# Shaping an antibody against an Aquimarina YEATS protein

The target is a YEATS family protein from Aquimarina, or possibly one domain of it. The site consists mostly of strands and loops, mixing positively charged side chains with aromatic rings.

Target sequence: MEQKYNLKAILNTNYEPITFRLKGKPHYQIFLQIESSSFDPGLDQVTYVEYKLHKTFKNRTRIAKSKHNNFEIEIKAWGTFVVQCTVGQKDAEPFVFSQDIKDVLEKKAV

Starting antibody Fv: VH: QVQLVQSGAEVKKPGSSVKVSCKASGYSFTFVTYNWVRQAPGQGLEWMGRIFPISGDTDYNGKFKGRVTITADKSTSTAYMELSSLRSEDTAVYYCARDDDAGIPFQYWGQGTLVTVSS VL: DIVMTQTPLSLPVTPGEPASISCRSSKSLEDSEGNTLLYWYLQKPGQSPQLLIYQVSNRASGVPDRFSGSGSGTDFTLKISRVEAEDVGVYYCAQGDEDPITFGGGTKVEIK

Predicted complex (target, then binder):
Amino acid sequence: MEQKYNLKAILNTNYEPITFRLKGKPHYQIFLQIESSSFDPGLDQVTYVEYKLHKTFKNRTRIAKSKHNNFEIEIKAWGTFVVQCTVGQKDAEPFVFSQDIKDVLEKKAV
Amino acid sequence: QVQLVQSGAEVKKPGSSVKVSCKASGYSFTFVTYNWVRQAPGQGLEWMGRIFPISGDTDYNGKFKGRVTITADKSTSTAYMELSSLRSEDTAVYYCARDDDAGIPFQYWGQGTLVTVSS
Amino acid sequence: DIVMTQTPLSLPVTPGEPASISCRSSKSLEDSEGNTLLYWYLQKPGQSPQLLIYQVSNRASGVPDRFSGSGSGTDFTLKISRVEAEDVGVYYCAQGDEDPITFGGGTKVEIK
Repeated sequence: MEQKYNLKAILNTNYEPITFRLKGKPHYQIFLQIESSSFDPGLDQVTYVEYKLHKTFKNRTRIAKSKHNNFEIEIKAWGTFVVQCTVGQKDAEPFVFSQDIKDVLEKKAV
Repeated sequence: QVQLVQSGAEVKKPGSSVKVSCKASGYSFTFVTYNWVRQAPGQGLEWMGRIFPISGDTDYNGKFKGRVTITADKSTSTAYMELSSLRSEDTAVYYCARDDDAGIPFQYWGQGTLVTVSS
Repeated sequence: DIVMTQTPLSLPVTPGEPASISCRSSKSLEDSEGNTLLYWYLQKPGQSPQLLIYQVSNRASGVPDRFSGSGSGTDFTLKISRVEAEDVGVYYCAQGDEDPITFGGGTKVEIK
């Protein structure tokens, strides 16, 4: 079954997750986006993206309604986990898929 | 599944050093935090420090300042803890413990390594 | 360092009866995101510790429903609704809010 949309994670120039410290503890700074598997219509029919994060997040559900940088959200995480993505579409049922951030990061590494 | 296998028990003299290994298997080594926790006989748990292998960053419990060194070898998926200037009160079981992928602390534990410090 | 104080130190129980363990921290355990970084571990006789509860009240994978965690601020409780023989061991609370990570002194649960 062909996947219509995919999760994308923004990496640094060395294709590694962006790391930082918060209260002395290591964290990942992760920018999540959606990408389309097709060039046309791309993301034209997308109206929102809901990112359901790991249950350790206080606010698990993040909704991006702006097309800015392909419905980008920023998260500050202790690690990687499965994100359930709900892609809202004009005049169609939402497209739902899940992807582990770890797999996205590893696929982007050179 | 995730497994952490530690090196075997050691008997050491006071003033010497010990280096305990923790071999990780069944998952990615680089993207998770590894901790060292010790337990003296009949006592509770004491966090010694951690390493974040992707960056090489370490953090230590100040109680052990200058005596503990934690390292990681990405090529062998192995974390190490070295404790120097050993004293009899350092006799303990030493555990390595790994966070889960999402960062929940001490999800996976090694079997423990008994280090005995005696004259 | 954040001091974690557990009571009781020893908890003999009759199988099938409830058990309750208290953990107090010397400081609030709330991080900058509003999460409460309080964890519970069980060390069964002769075994390594195992995670039971993370962030106050969330059961780790494979942990039975009879285990529940609660609390806020500086006061936390682990409850076992019906103690079983396999639940014997030493229970530790731990905080992950400030380094160094610190554990409570432990509560030994045993069958009377």

Numbering runs sequentially along each chain rather than by an antibody scheme. Every structure and binding effect here comes from prediction, with no laboratory measurement.

## Heavy-chain Gly103 to Ile

Heavy-chain Gly103, in CDR-H3, grazes target Trp78 and Gly79. Quick check on isoleucine here: gain, loss, or wash?

A large predicted loss against the starting design, with no reliable placement on the target. The loop may lack room for a side chain, or need glycine's flexibility.

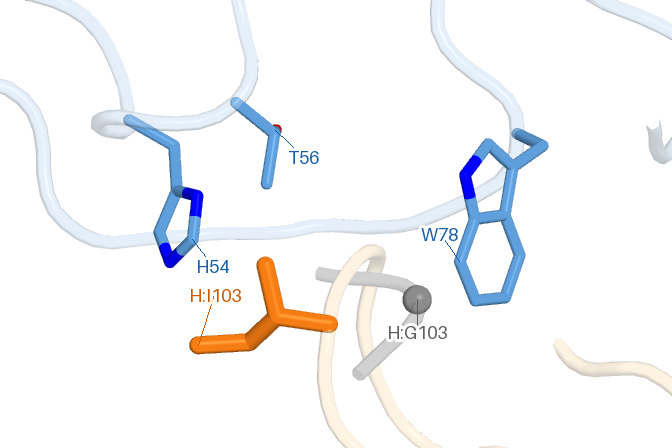
Heavy-chain Gly103 to Ile, with the old residue gray, the new one orange, and target His54, Thr56 and Trp78 blue. Only one of the repeated predictions is pictured each time, with dashes for its possible hydrogen bonds; the text follows the consensus of the predictions, so the two can differ.

## Heavy-chain Arg50 to Ile, light-chain Asp97 to Gln

Heavy-chain Arg50, in CDR-H2, sits near the like-charged target Arg21. Light-chain Asp97, in CDR-L3, forms a salt bridge with target Lys23 and a backbone hydrogen bond to Lys25. Do these swaps sacrifice binding strength?

Yes, predicted strength falls sharply, and no dependable complex emerges. Losing the salt bridge may matter, but either swap could be responsible.

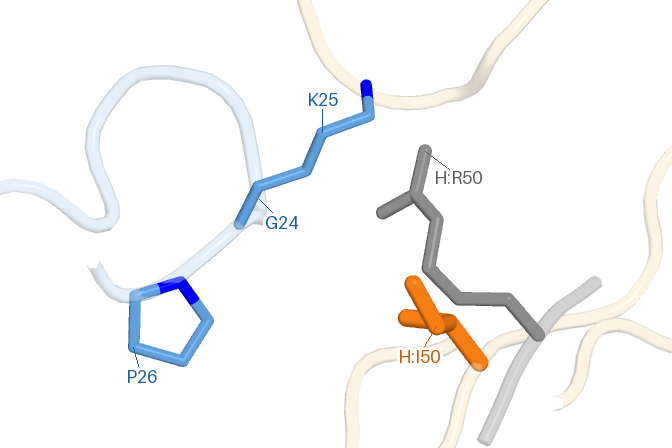
Heavy-chain Arg50 to Ile, with target Gly24, Lys25 and Pro26.

## Heavy-chain Phe52 to Trp and Ala102 to Pro

Heavy-chain Phe52 rests on target Thr19, Pro26 and Tyr28. Heavy-chain Ala102 touches target His54 and Phe81 and pairs backbones with Thr80. May I ask whether these swaps are bad news for binding?

Yes, the prediction is very bad news, and the starting design stays. The binder's placement becomes uncertain. Proline lacks a backbone NH and could disrupt the pairing, though the bulkier tryptophan might also interfere.

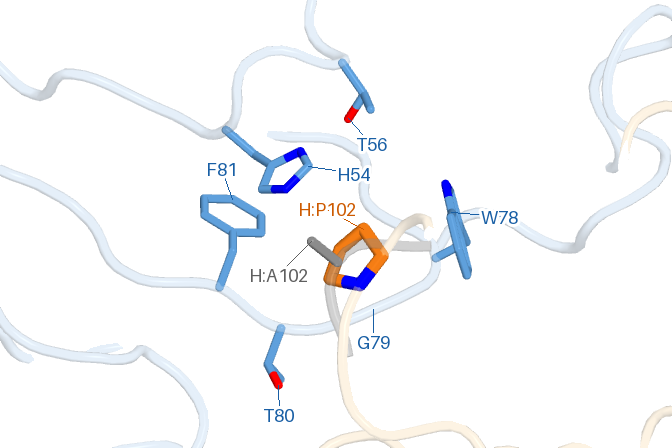
Heavy-chain Ala102 to Pro, with target His54, Thr80 and Phe81.

## Heavy-chain Phe31 to Leu and Phe52 to Ile

Heavy-chain Phe31, in CDR-H1, touches target Pro17 and Glu106 while its backbone bonds to Tyr28. Heavy-chain Phe52, in CDR-H2, covers target Thr19, Pro26 and Tyr28. Removing both rings: gain, loss, or wash?

A predicted gain, making this variant the best design so far. The leucine keeps the backbone bond and lies against target Tyr28, Thr80 and Leu105, while the isoleucine retains only Pro26. Smaller side chains may seat these loops better, although neither swap earns the credit alone.

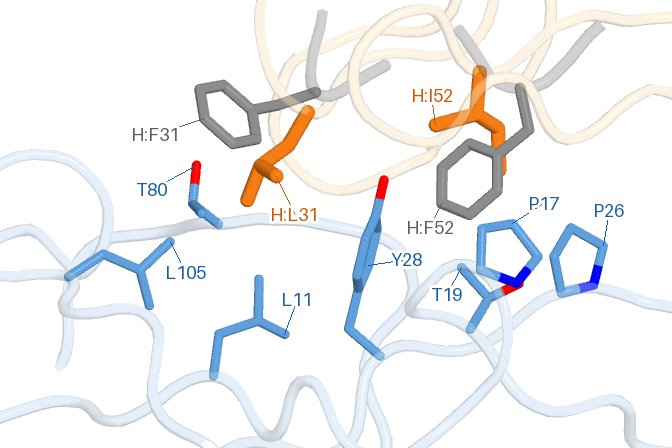
Heavy-chain Phe31 to Leu and Phe52 to Ile, with target Pro17, Pro26, Tyr28 and Leu105.

## Light-chain Gly34 to Trp

Light-chain Gly34, in CDR-L1, only brushes target Lys58. Does something as large as tryptophan sacrifice binding strength?

No, predicted strength improves greatly, and the swap carries forward. Tryptophan hydrogen-bonds to target His27 and nestles among His27, Thr56, Phe57, Ala77 and Trp78. Nearby, light-chain Asp31 gains a salt bridge to target Lys23. The broad ring probably fills a patch that glycine leaves empty.

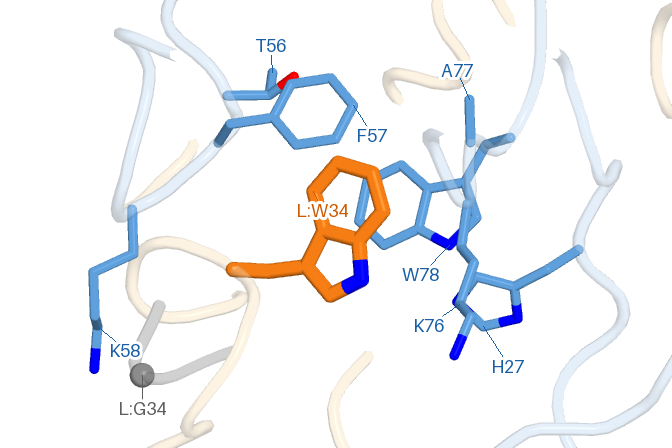
Light-chain Gly34 to Trp, with target His27, Phe57 and Trp78, the old binder overlaid on the new pose.

## Heavy-chain Ile52 to Asn, light-chain Gln55 to His

Heavy-chain Ile52 touches target Pro26. Light-chain Gln55, in CDR-L2, leans on target Thr56 and hydrogen-bonds to its backbone. Would you say these swaps are bad news for binding?

Yes, the variant is predicted to be far worse than the best design so far, and yields no trustworthy arrangement. It may lose a nonpolar contact, a hydrogen bond, or both.

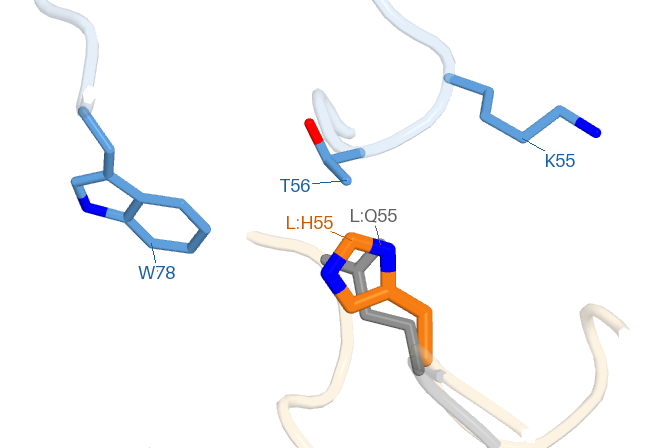
Light-chain Gln55 to His, with target Lys55, Thr56 and Trp78, the variant overlaid on the earlier pose.

## Heavy-chain Arg50 to Val

Heavy-chain Arg50 still holds a positive charge near target Arg21. Quick check on removing it with valine: gain, loss, or wash?

A large predicted loss. Valine scarcely reaches target Arg21, and heavy-chain Asp57 loses its salt bridge to that residue. Despite the apparent repulsion, the binder's arginine may help organize this polar cluster.

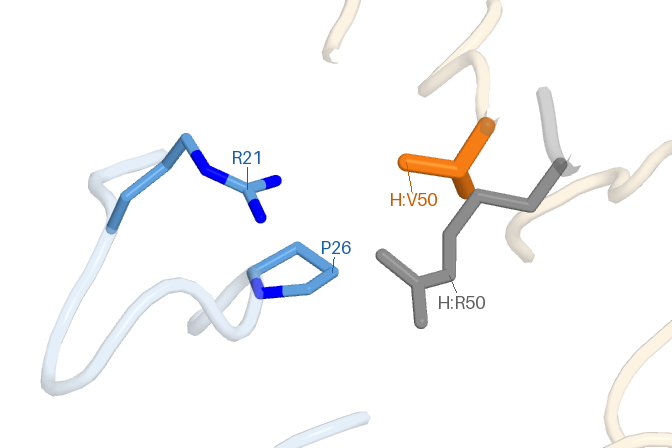
Heavy-chain Arg50 to Val, with target Arg21 and Pro26.

## Heavy-chain Arg50 to Asp

Aspartate reverses the charge that heavy-chain Arg50 presents to target Arg21. Does that sacrifice binding strength?

No, predicted strength is roughly preserved, though the swap is not kept. A salt bridge to target Arg21 forms, but heavy-chain Asp57 loses a hydrogen bond to target Thr19. Gains and losses may cancel, and the position seems to accept either charge.

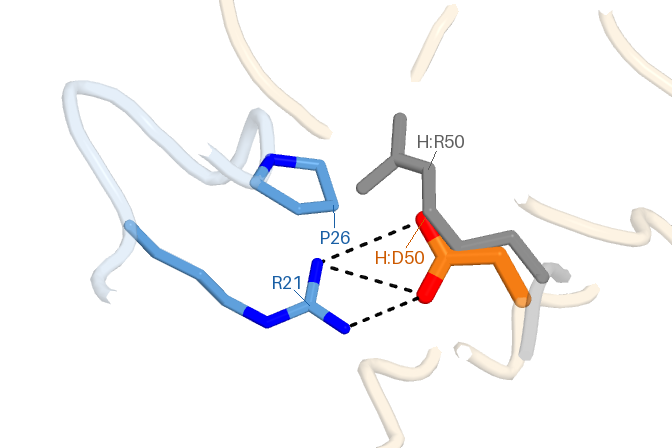
Heavy-chain Arg50 to Asp, with target Arg21 and Pro26.

## Heavy-chain Arg50 to Trp, light-chain Tyr54 to Trp

Heavy-chain Arg50 neighbors target Arg21, and light-chain Tyr54, in the framework, lies against target Lys55 and Thr56. If you don't mind my asking, are two tryptophans bad news?

Yes, predicted binding worsens. The heavy-chain ring contacts target Arg21 and Pro26, and the light-chain ring adds target His54. These additions may not repay the loss of polarity at heavy-chain position 50, though the two effects cannot be separated.

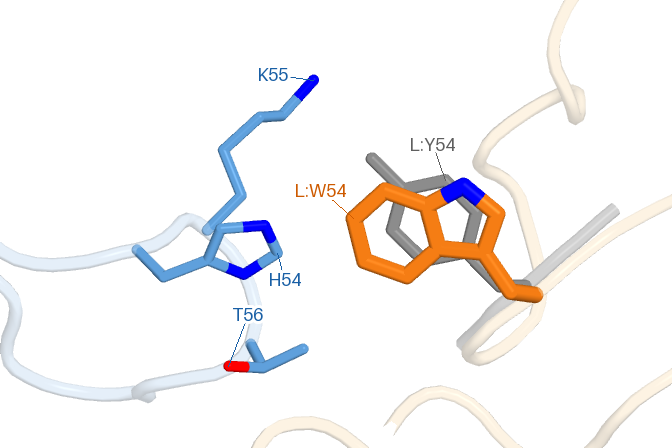
Light-chain Tyr54 to Trp, with target His54, Lys55 and Thr56.

## Heavy-chain Tyr27 to Glu, light-chain Ser32 to Arg

Heavy-chain Tyr27 skims target Lys102, and light-chain Ser32 lightly touches target Lys23 and Lys58. Charging both of these edge positions: gain, loss, or wash?

A predicted loss. The glutamate finds no lasting partner, and the arginine just grazes target Lys58. Repulsion from the lysines is possible, but the contacts explain little.

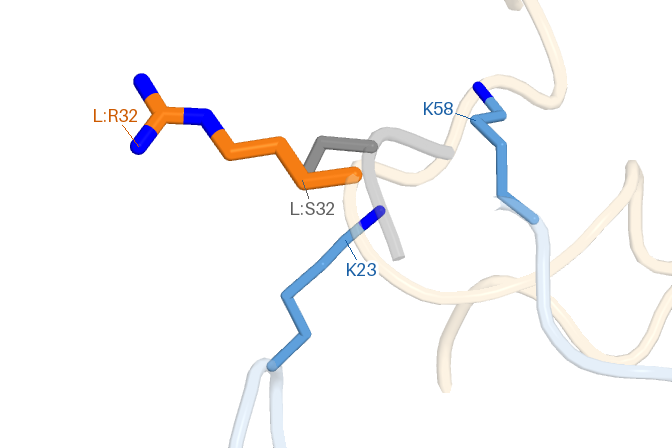
Light-chain Ser32 to Arg, with target Lys23 and Lys58.

## Light-chain Trp34 to Glu and Asn58 to Ser

Light-chain Trp34 fills the patch around target His27 and Trp78, while light-chain Asn58 hardly meets target Lys55. Do these swaps sacrifice binding strength?

Yes, a great deal of predicted strength goes. The glutamate hydrogen-bonds to target His27 but loses the ring's packing, and the serine makes no persistent contact. The missing ring is the likelier cause.

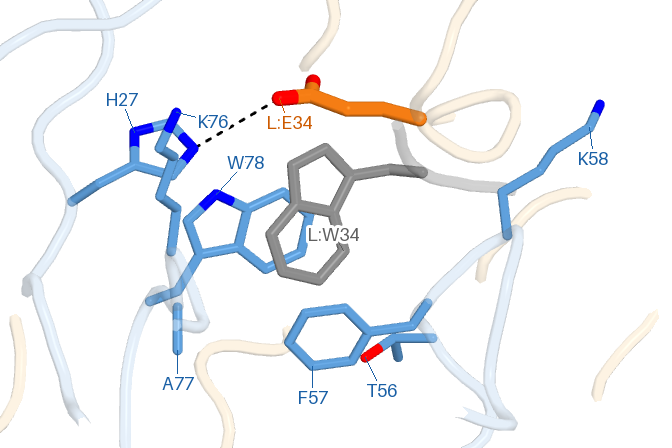
Light-chain Trp34 to Glu, with target His27, Phe57 and Trp78.

## Light-chain Trp34 to Pro

Now light-chain Trp34 changes alone, in its seat among target His27, Thr56, Phe57, Ala77 and Trp78. May I ask whether proline is bad news?

Yes, binding is predicted to weaken. Proline keeps only the contact with target Trp78, suggesting that a small nonpolar ring cannot span the patch.

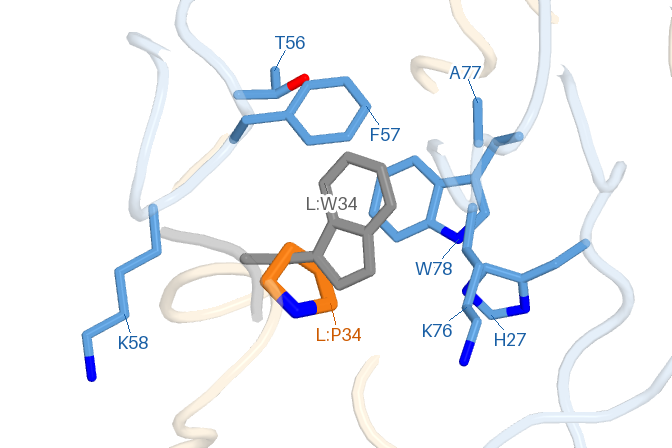
Light-chain Trp34 to Pro, with target His27, Phe57 and Trp78.

## Heavy-chain Ile104 to Glu

Heavy-chain Ile104, in CDR-H3, presses against target Thr56. Glutamate here: gain, loss, or wash?

A large predicted loss. Glutamate only brushes target His54 and Thr56, and the salt bridge from heavy-chain Asp57 to target Arg21 disappears. Even within a positive site, this spot appears to favor nonpolar packing.

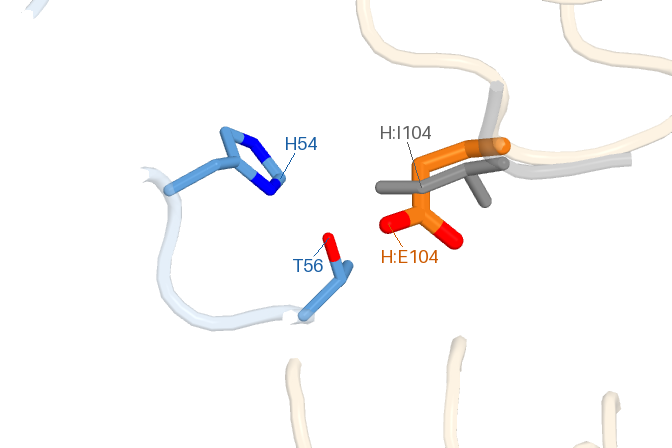
Heavy-chain Ile104 to Glu, with target His54 and Thr56.

## Heavy-chain Asp101 to Ser, light-chain Trp34 to Tyr

Heavy-chain Asp101 pairs backbones with target Thr80 and forms a salt bridge with Lys102. Light-chain Trp34 spans the patch between target His27 and Trp78. Do these swaps sacrifice binding strength?

No, predicted strength is about the same, and the best design so far stands. Serine loses the salt bridge but keeps the backbone bond. Tyrosine covers most of the patch and hydrogen-bonds to the backbone of target Trp78, so another aromatic ring can probably serve.

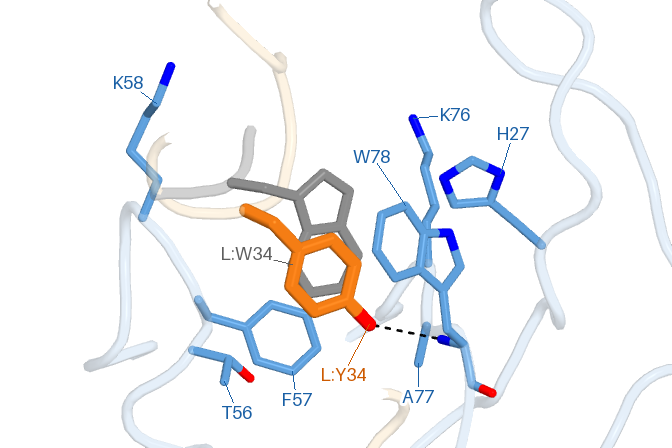
Light-chain Trp34 to Tyr, with target Thr56, Phe57, Ala77 and Trp78.

## Light-chain Asp99 to Gln

Light-chain Asp99, in CDR-L3, makes only glancing contact with target Gly24. Would you call glutamine bad news for binding?

The prediction is neither good nor bad, and aspartate stays. Glutamine reaches target Lys25, while heavy-chain Phe29 loses contact with target Lys102 and Leu105. The negative charge here seems dispensable.

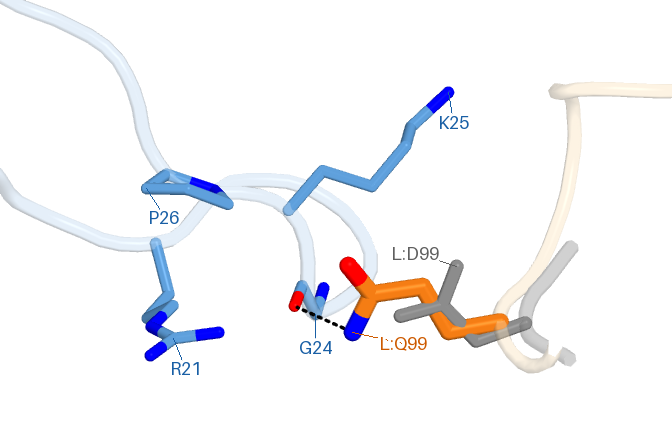
Light-chain Asp99 to Gln, with target Gly24 and Lys25.

## Heavy-chain Ile54 to Val, light-chain Ser32 to Val

Heavy-chain Ile54, in CDR-H2, rests on target Ile18 and Tyr28, and light-chain Ser32 grazes target Lys23 and Lys58. Quick check on two valines: gain, loss, or wash?

A predicted gain, and both swaps are kept. The heavy-chain valine holds the same partners, and the light-chain valine just brushes target Lys58. The contacts do not explain the improvement.

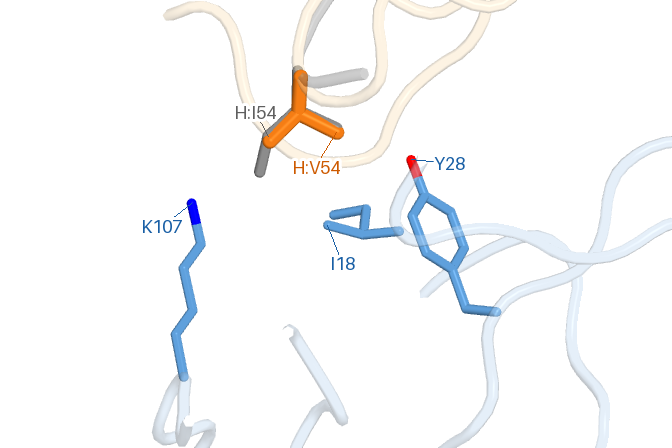
Heavy-chain Ile54 to Val, with target Ile18, Tyr28 and Lys107.

## What this target wants

The overall best design carries heavy-chain Leu31, Ile52 and Val54 with light-chain Val32 and Trp34. It is predicted to bind far better than the start, with a confidently modelled interface.

Its sequence: VH: QVQLVQSGAEVKKPGSSVKVSCKASGYSFTLVTYNWVRQAPGQGLEWMGRIIPVSGDTDYNGKFKGRVTITADKSTSTAYMELSSLRSEDTAVYYCARDDDAGIPFQYWGQGTLVTVSS VL: DIVMTQTPLSLPVTPGEPASISCRSSKSLEDVEWNTLLYWYLQKPGQSPQLLIYQVSNRASGVPDRFSGSGSGTDFTLKISRVEAEDVGVYYCAQGDEDPITFGGGTKVEIK

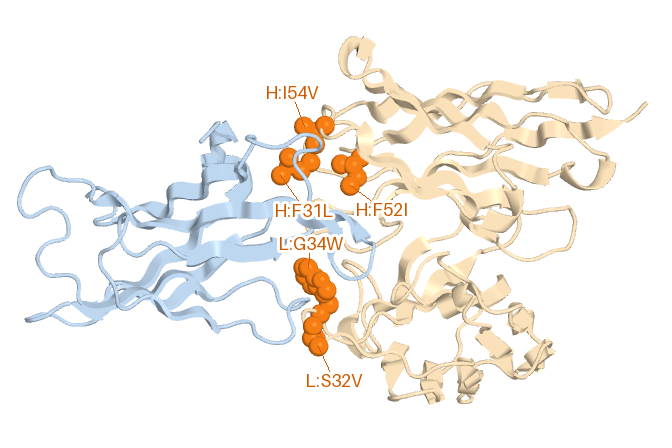
The whole final complex, target pale blue and binder pale orange, with side chains that differ from the start as orange spheres.

The predictions most clearly favor a large aromatic ring at light-chain position 34, against target Phe57, Ala77 and Trp78. They also favor aliphatic side chains at heavy-chain positions 31, 52 and 54, around target Pro26 and Tyr28, although that evidence comes from paired swaps.

In the heavy-chain CDR-H3, they favor tiny Gly103, nonpolar Ile104, and a backbone at positions 101 and 102 that can pair with target Thr80. Polar contacts complete the modelled interface: heavy-chain Asp57 and Asp59 meet target Arg21, light-chain Asp31 and Asp97 meet target Lys23, and light-chain Asn35 and Gln55 bond to the target backbone around Thr56.

The predictions argue against bulk at heavy-chain position 103, negative charge at 104, and losing the aromatic ring at light-chain position 34. They also discourage a hydrophobic residue at heavy-chain position 50, where either charge fares better.